# Changing a minibinder's interface with a Variovorax DUF1488 protein

The target was a DUF1488 domain-containing protein from an unclassified Variovorax, and the sequence used may represent one domain of it. The binding site combined hydrophobic strand residues with neighboring loops and helical patches bearing a phenylalanine and several charges.

Target sequence: MTSDAIYCFDRASVLFSIYPDGLTGRRVIAEISEDALRDLFGATGGGDSLVQACREHFGVIEQTALHHHRRDPTRPVALVTDDFSVSAVVSEA

Starting design, a helical minibinder of 90 residues: LLRELKKLIKNDPEEFKDVKNKVLSFFLEKMNEEGVPNKEFDKIFAEKKKIYSSATSADELIDVLKSNGFNFKEFIKSLIKKLKERIKKR

The predicted pose of the binder on its target:
């Protein structure tokens, strides 16, 4: 679900929700940096463009966030450009 | 505190938009911390978006915050500090 994607100027990131246990399970708030959205996902402007890029590419962004959360559930998920290396991006959105 | 916040966002439409987004992000995180069930979460968050995203001016946003009982002083203090830092950087 991407309807809650929100740009946060003080974090330079877009916040979104992921559901590691399915839509009836627990909700985890994750973020993706504006640099990642610009570098990898075509964002070209301010917060509206960043949120749009997050929505348009949510499949790969969500799967990367889920991967990070599942490897370390005790840490917040904060995705940056490097989190989308060749091996991470190979996962189909 | 709301008066000072209003002063800071009257100067720049982008700052006004960014503040609206921060208020929504506050509710997103607060509702998640409180464990709001997913079905109720979607409904409540959509309502918050309607309430706060519909404001078209600094005066209107402050009025909406007041009439909805938005009284999170530490959040507002932090937001004011961050806005002052960004304005100073310009």
């Amino acid at each position: 679900m991407t309807s809650d994607a929100i740009y946060c100027f003080d974090r330079a990131s877009v916040l979104f929700s992921i559901y590691p246990d399915g839509l009836t399970g627990r909700r985890v708030i994750a973020e993706i940096s504006e640099d990642a959205l610009r570098d990898l996902f075509g964002a070209t402007g301010g917060g509206d463009s960043l949120v749009q890029a997050c929505r348009e590419h949510f499949g790969v962004i969500e799967q990367t966030a889920l991967h990070h959360h599942r490897r370390d559930p005790t840490r917040p998920v904060a995705l940056v450009t490097d989190d989308f290396s060749v091996s991470a991006v190979v996962s189909e959105a | 505190l709301l008066r000072e916040l209003k002063k800071l966002i009257k100067n720049d439409p982008e700052e006004f938009k960014d503040v609206k987004n921060k208020v929504l992000s506050f509710f997103l995180e607060k509702m998640n911390e409180e464990g709001v069930p997913n079905k109720e979460f979607d409904k409540i968050f959509a309502e918050k978006k309607k309430i706060y995203s519909s404001a078209t001016s600094a005066d209107e946003l402050i009025d909406v915050l007041k009439s909805n009982g938005f009284n999170f002083k530490e959040f507002i203090k932090s937001l004011i500090k961050k806005l002052k830092e960004r304005i100073k950087k310009r």

All structures and effects on binding described here were computed, not measured in a laboratory. Each trial changed the best design so far, and its changes were carried forward only where stated. Residues belong to the binder unless marked as the target's.

## Contacts around target R27 and F9

Trial 1 combined N32→W, F41→M and R86→W. The original residues lay against target I29, R27 and F9, respectively. Relative to the starting design, the combination was likely very detrimental to binding. The variant could not be placed reliably on the target, so no contacts explained the loss.

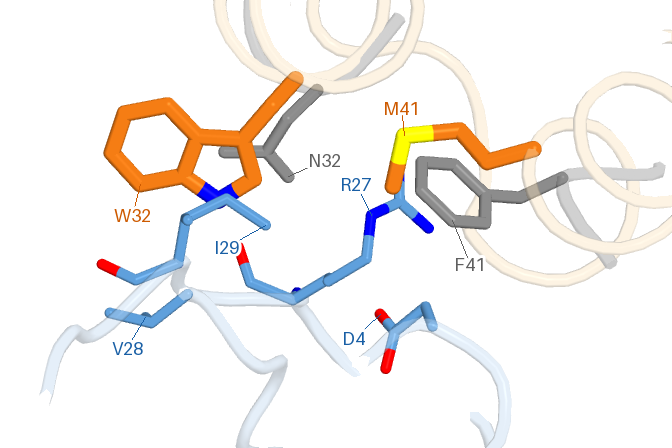
N32→W and F41→M overlaid on the earlier pose near target R27 and I29, with old side chains gray, new ones orange and target residues blue. These views use one predicted model apiece and draw its polar contacts as dashes; the text goes by what most predictions agree on, which may be fewer bonds.

Trial 2 made N38→Q, K82→Y and L83→V. N38 had touched target Y19 and hydrogen-bonded to target R27 and the backbone of target L23 and G25. K82 and L83 had met target F9, with K82 also salt-bridging target D10. The changes seemed to hurt predicted binding badly. Q38 kept only target Y19, Y82 only target D10, and V83 lost contact. The longer glutamine may have misplaced its amide, though any of the changes could have contributed.

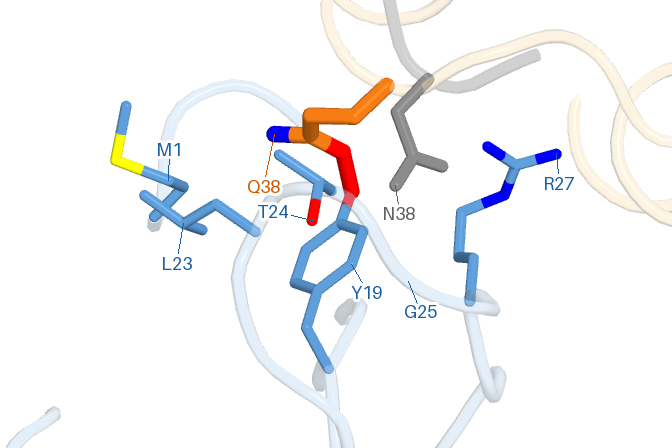
N38→Q beside target Y19, L23, G25 and R27.

Trial 3 tried E29→A, N38→D and R86→Y. E29 had salt-bridged target R11 and touched target L15, N38 had held the target loop, and R86 had met target F9. Predicted binding deteriorated sharply. No dependable pose emerged, although aspartate's inability to donate side-chain hydrogen bonds offered one possible cause.

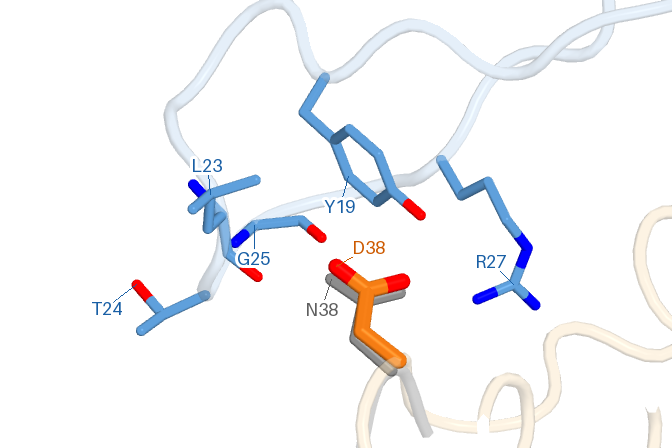
N38→D overlaid on the earlier pose near target Y19, L23, G25 and R27.

Trial 4 made K17→A, D18→E and L79→W. K17 had salt-bridged target D48, while D18 and L79 had flanked target F9. For this variant, predicted affinity held steady. E18 reached target Y7 and F9, and W79 touched target F9 and D10, perhaps offsetting the salt bridges lost at positions 17 and 82.

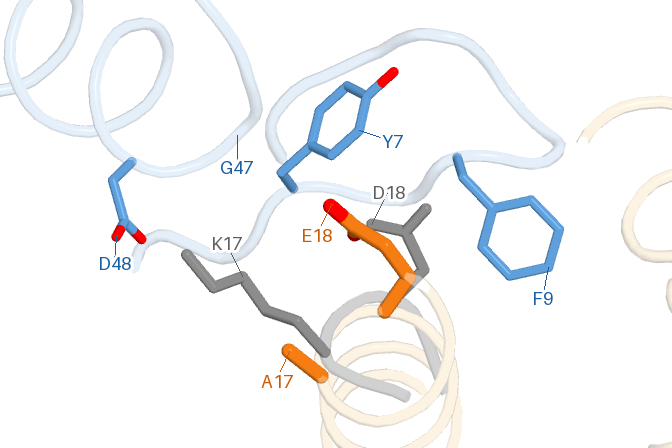
D18→E and K17→A near target Y7, F9 and D48.

## The target's strands and the adjoining helix

Trial 5 made L28→M alone, in helix 2, where leucine had nestled among target D4, I6, L15 and I29. The change was likely neutral for binding. Methionine exchanged target I6 for target F16, apparently an even trade of hydrophobic contacts.

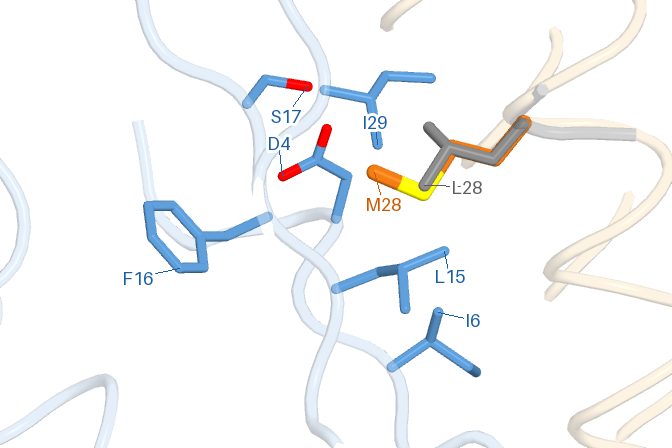
L28→M among target D4, I6, L15, F16 and I29.

Trial 6 made K82→N in helix 5, replacing the lysine that touched target F9 and paired with target D10. The change seemed to do nothing to predicted binding. Asparagine touched both residues and hydrogen-bonded to the aspartate, suggesting that the salt bridge was replaceable.

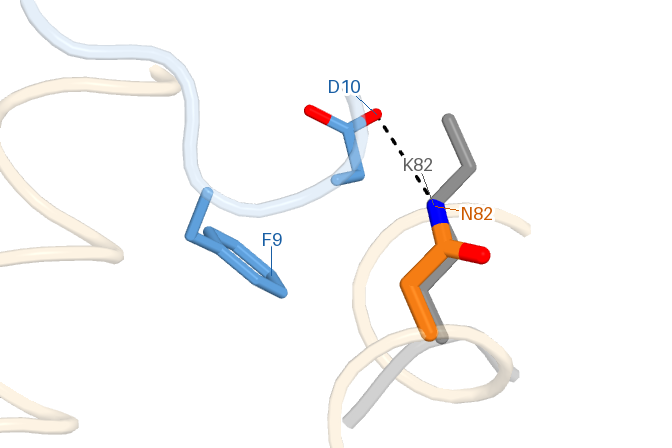
K82→N beside target F9 and D10.

Trial 7 combined K22→Y, L28→M and D42→L. K22 had touched target F9 and salt-bridged target D10, but lay near the like charge of target R11. L28 had rested on the strands, and D42 had grazed target Y19. Predicted binding improved, and all three changes were carried forward.

Y22 lay across target C8, F9 and D10, M28 again reached target F16, and L42 met target M1. Nearby, D18, L24 and S25 gained target Y7, I6 and C8, respectively. Since L28→M alone had been neutral, relief of repulsion at position 22 or added hydrophobic contact at 42 plausibly helped.

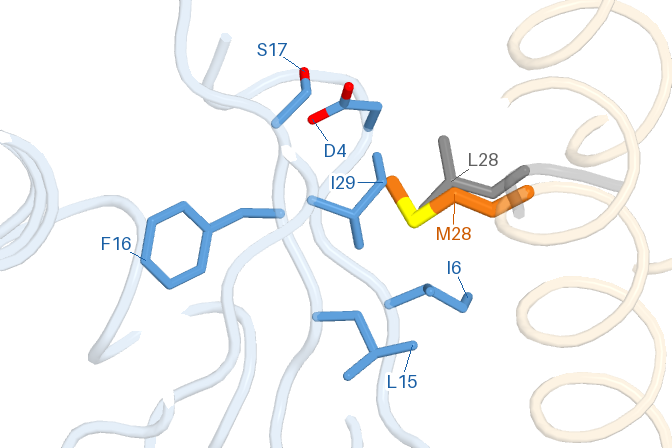
L28→M with target D4, I6, L15, F16 and I29.

Trial 8 made F45→N, K82→V and L83→M. F45 had covered target D4 and I6, K82 had paired with target D10, and L83 had touched target F9. Predicted affinity declined. N45 only brushed target D4, V82 stayed in contact without a salt bridge, and M83 and L79 lost target F9. Thinner packing on both patches was a plausible cause.

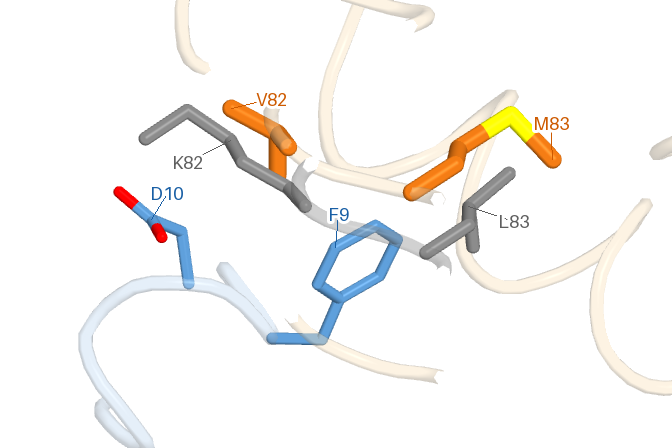
K82→V and L83→M beside target F9 and D10.

Trial 9 made M28→I, where methionine had reached target D4, L15, F16 and I29. Relative to the best design so far, this was likely detrimental to binding. Isoleucine touched only target I6 and I29, while F45 lost target I6 and K49 lost its hydrogen bond to the backbone of target S3. Because leucine and methionine had fared alike, isoleucine's branching next to the backbone probably fitted poorly.

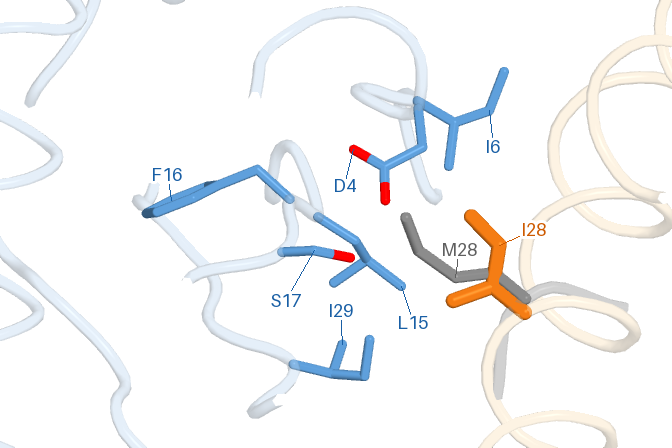
M28→I among target D4, I6, L15, F16 and I29.

Trial 10 combined L2→E, E29→L and R86→Y. L2 had made no lasting target contact, E29 had engaged target R11 and L15, and R86 had met target F9. The changes seemed to help predicted binding, and all were kept. L29 retained target L15 without the salt bridge, Y86 lay against target F9, E2 remained off the interface, and D18 loosened from target Y7 and F9. Leucine against leucine and ring against ring may have suited the site, but neither was tested alone.

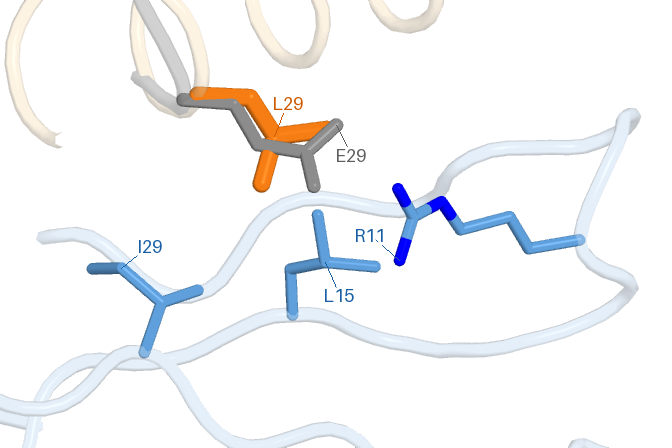
E29→L near target R11, L15 and I29.

Trial 11 made M28→A, M31→Q and Y86→M. M28 had covered the strand patch, M31 had skimmed target R27, and Y86 had touched target F9. Modelled binding deteriorated greatly. Q31 and M86 kept similar contacts, but A28 no longer reached the target, and Y22 and S25 lost target C8. A gap at position 28 seemed the likeliest explanation.

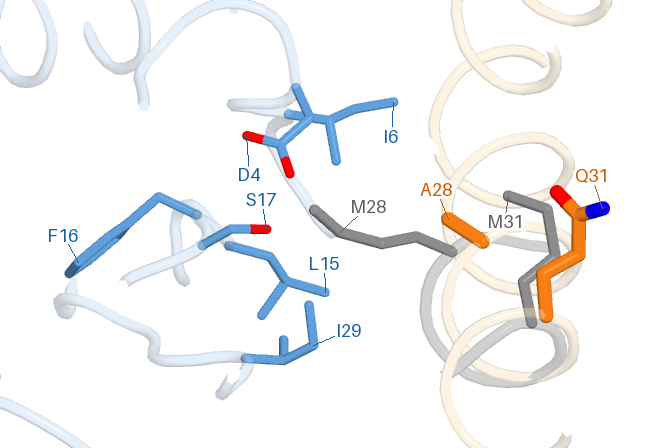
M28→A and M31→Q with target D4, I6, L15, F16 and I29.

Trial 12 tried D18→I, S25→L and K49→Q. D18 had grazed target Y7, F9 and G47, S25 had touched target C8, and K49 had bonded to target S3 near the like charge of target R55. Predicted affinity declined steeply. I18 met target F9, L25 touched target I6, C8 and L15, and Q49 hydrogen-bonded to target R55 instead of S3. However, Y22 lost target C8 and D10, suggesting that the larger residue at 25 had wedged its neighbor away.

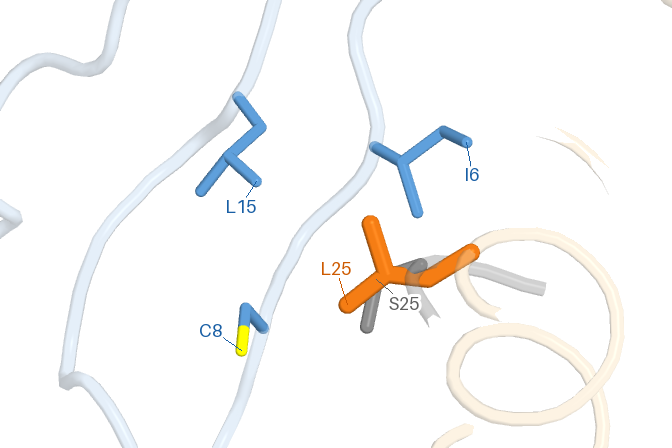
S25→L beside target I6, C8 and L15.

## The rim of the interface and the helices behind it

Trial 13 made V64→L in helix 4, at a position without stable target contact. The change was likely beneficial for binding and was carried forward. L64 also stayed off the target, while M28 shifted from target F16 to I6. The contacts did not clearly explain the gain, which may have come from packing within the binder.

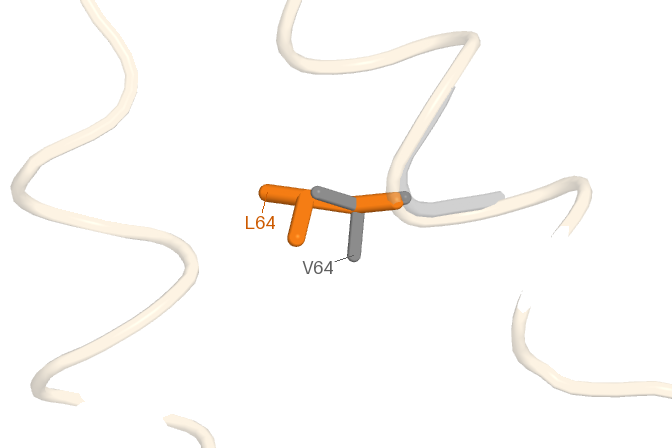
V64→L, with no target residue close enough to draw.

Trial 14 combined E15→L, N32→D and Y86→K. E15 had no regular target partner, N32 had touched target I29 and hydrogen-bonded to target R27, and Y86 had met target F9. The changes seemed to leave predicted binding unaltered. D32 salt-bridged target R27, K86 kept target F9, and the new leucine found no partner. Similar interactions had apparently replaced the old ones.

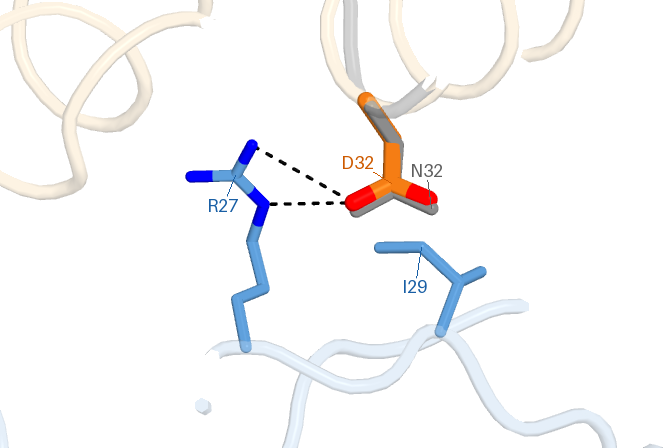
N32→D beside target R27 and I29.

Trial 15 made I51→V, L65→I and Y86→K. Of the old residues, only Y86 had consistently touched the target, at F9. Computed binding held steady against the best design so far. K86 preserved that contact, suggesting that a ring was unnecessary there, and V51 and I65 stayed off the interface. M28 moved back from target I6 to F16 without evident cost.

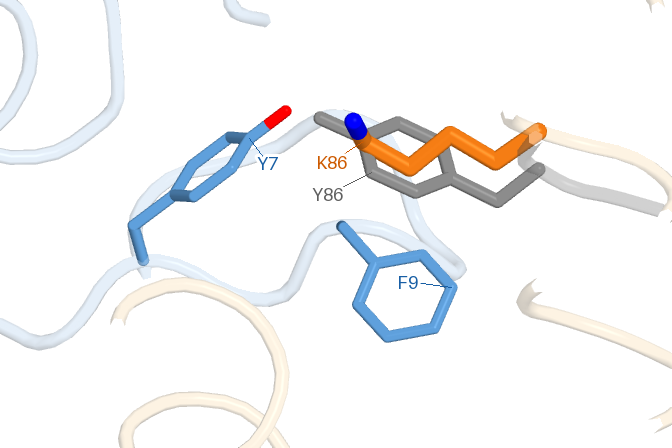
Y86→K near target Y7 and F9.

## Helices 2 and 3 across the site

Trial 16 made L42→D, restoring the starting residue where leucine had lightly touched target M1, D4 and Y19. Predicted affinity declined. D42 only grazed target Y19, and M28 exchanged target I6 for F16. This single change showed that leucine contributed in the model despite its faint contacts, perhaps by avoiding a negative charge near target D4.

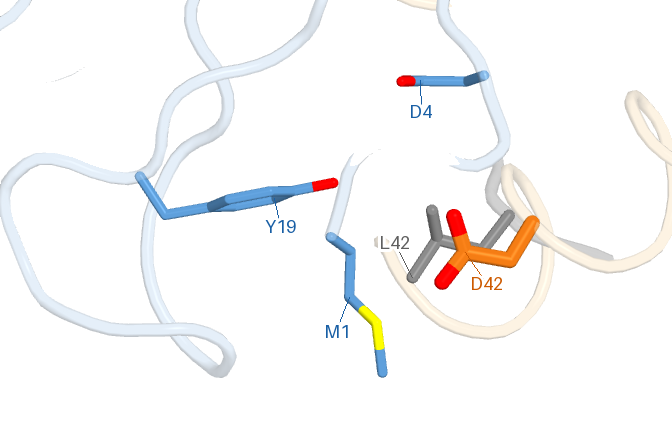
L42→D near target M1, D4 and Y19.

Trial 17 combined D18→E, L29→A and M31→N. D18 had brushed target Y7, F9 and G47, L29 had pressed against target R11 and L15, and M31 had skimmed target R27. Together they were likely very detrimental to binding. E18 settled against target Y7 and F9, and N31 made a backbone hydrogen bond with target R27, but A29 lost contact and Y22 lost target C8. Alanine at 29, also present in trial 3, was a reasonable suspect.

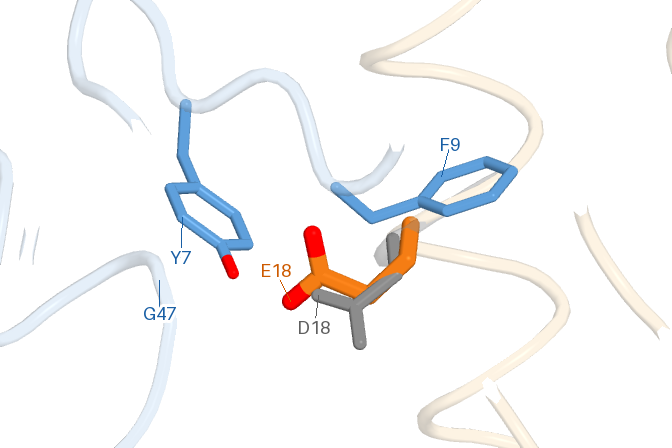
D18→E near target Y7, F9 and G47.

Trial 18 made S25→F, V36→W and K49→Q. S25 had touched target C8, while V36, in a loop, and K49 had made backbone hydrogen bonds with target R27 and S3, respectively. The changes seemed to hurt predicted binding severely, and no trustworthy pose was found. As in trial 12, bulk at 25 came together with the loss of K49, so their effects could not be separated.

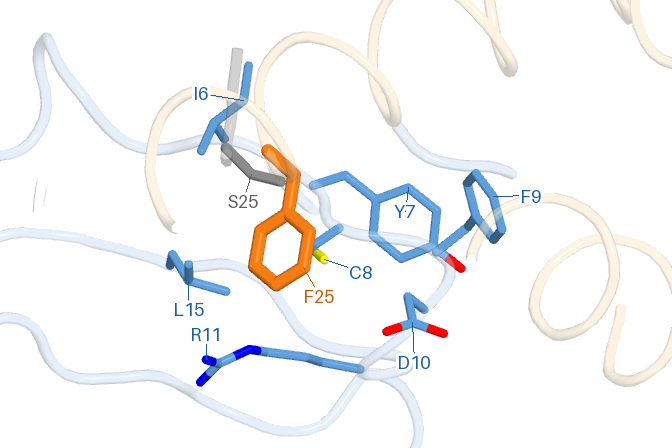
S25→F overlaid on the earlier pose near target I6, C8, F9 and L15.

## The whole interface

The best design overall came from trial 13 and was predicted to bind far better than the start. It carried L2→E, K22→Y, L28→M, E29→L, D42→L, V64→L and R86→Y.

Final sequence: LERELKKLIKNDPEEFKDVKNYVLSFFMLKMNEEGVPNKEFLKIFAEKKKIYSSATSADELIDLLKSNGFNFKEFIKSLIKKLKEYIKKR

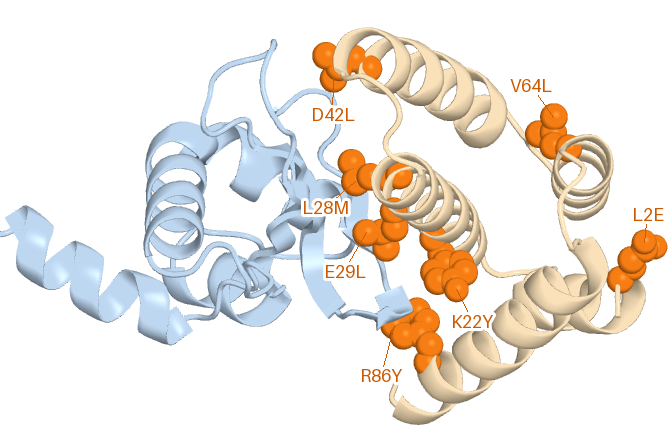
The final complex, with the target pale blue, the binder pale orange and side chains that differ from the start as orange spheres.

The predictions favored a largely hydrophobic face on helix 2: methionine or leucine at 28 over the target's strands, leucine at 29 against target R11 and L15, and tyrosine at 22 across target C8, F9 and D10, with a small serine at 25. On helix 3, they favored keeping N38 for hydrogen bonds to the target loop, F41 on target R27, F45 on target D4 and I6, and K49 at target S3. Around target F9, the best design kept L79 and L83, while 82 tolerated asparagine and 86 accepted tyrosine or lysine. Leucine was preferred at 42 and, away from the interface, at 64.

Single changes argued against isoleucine at 28 and aspartate at 42. With less certainty, because the changes came in groups, the predictions also disfavored alanine at 28 or 29, bulk at 25, and replacing N38, F45 or K49.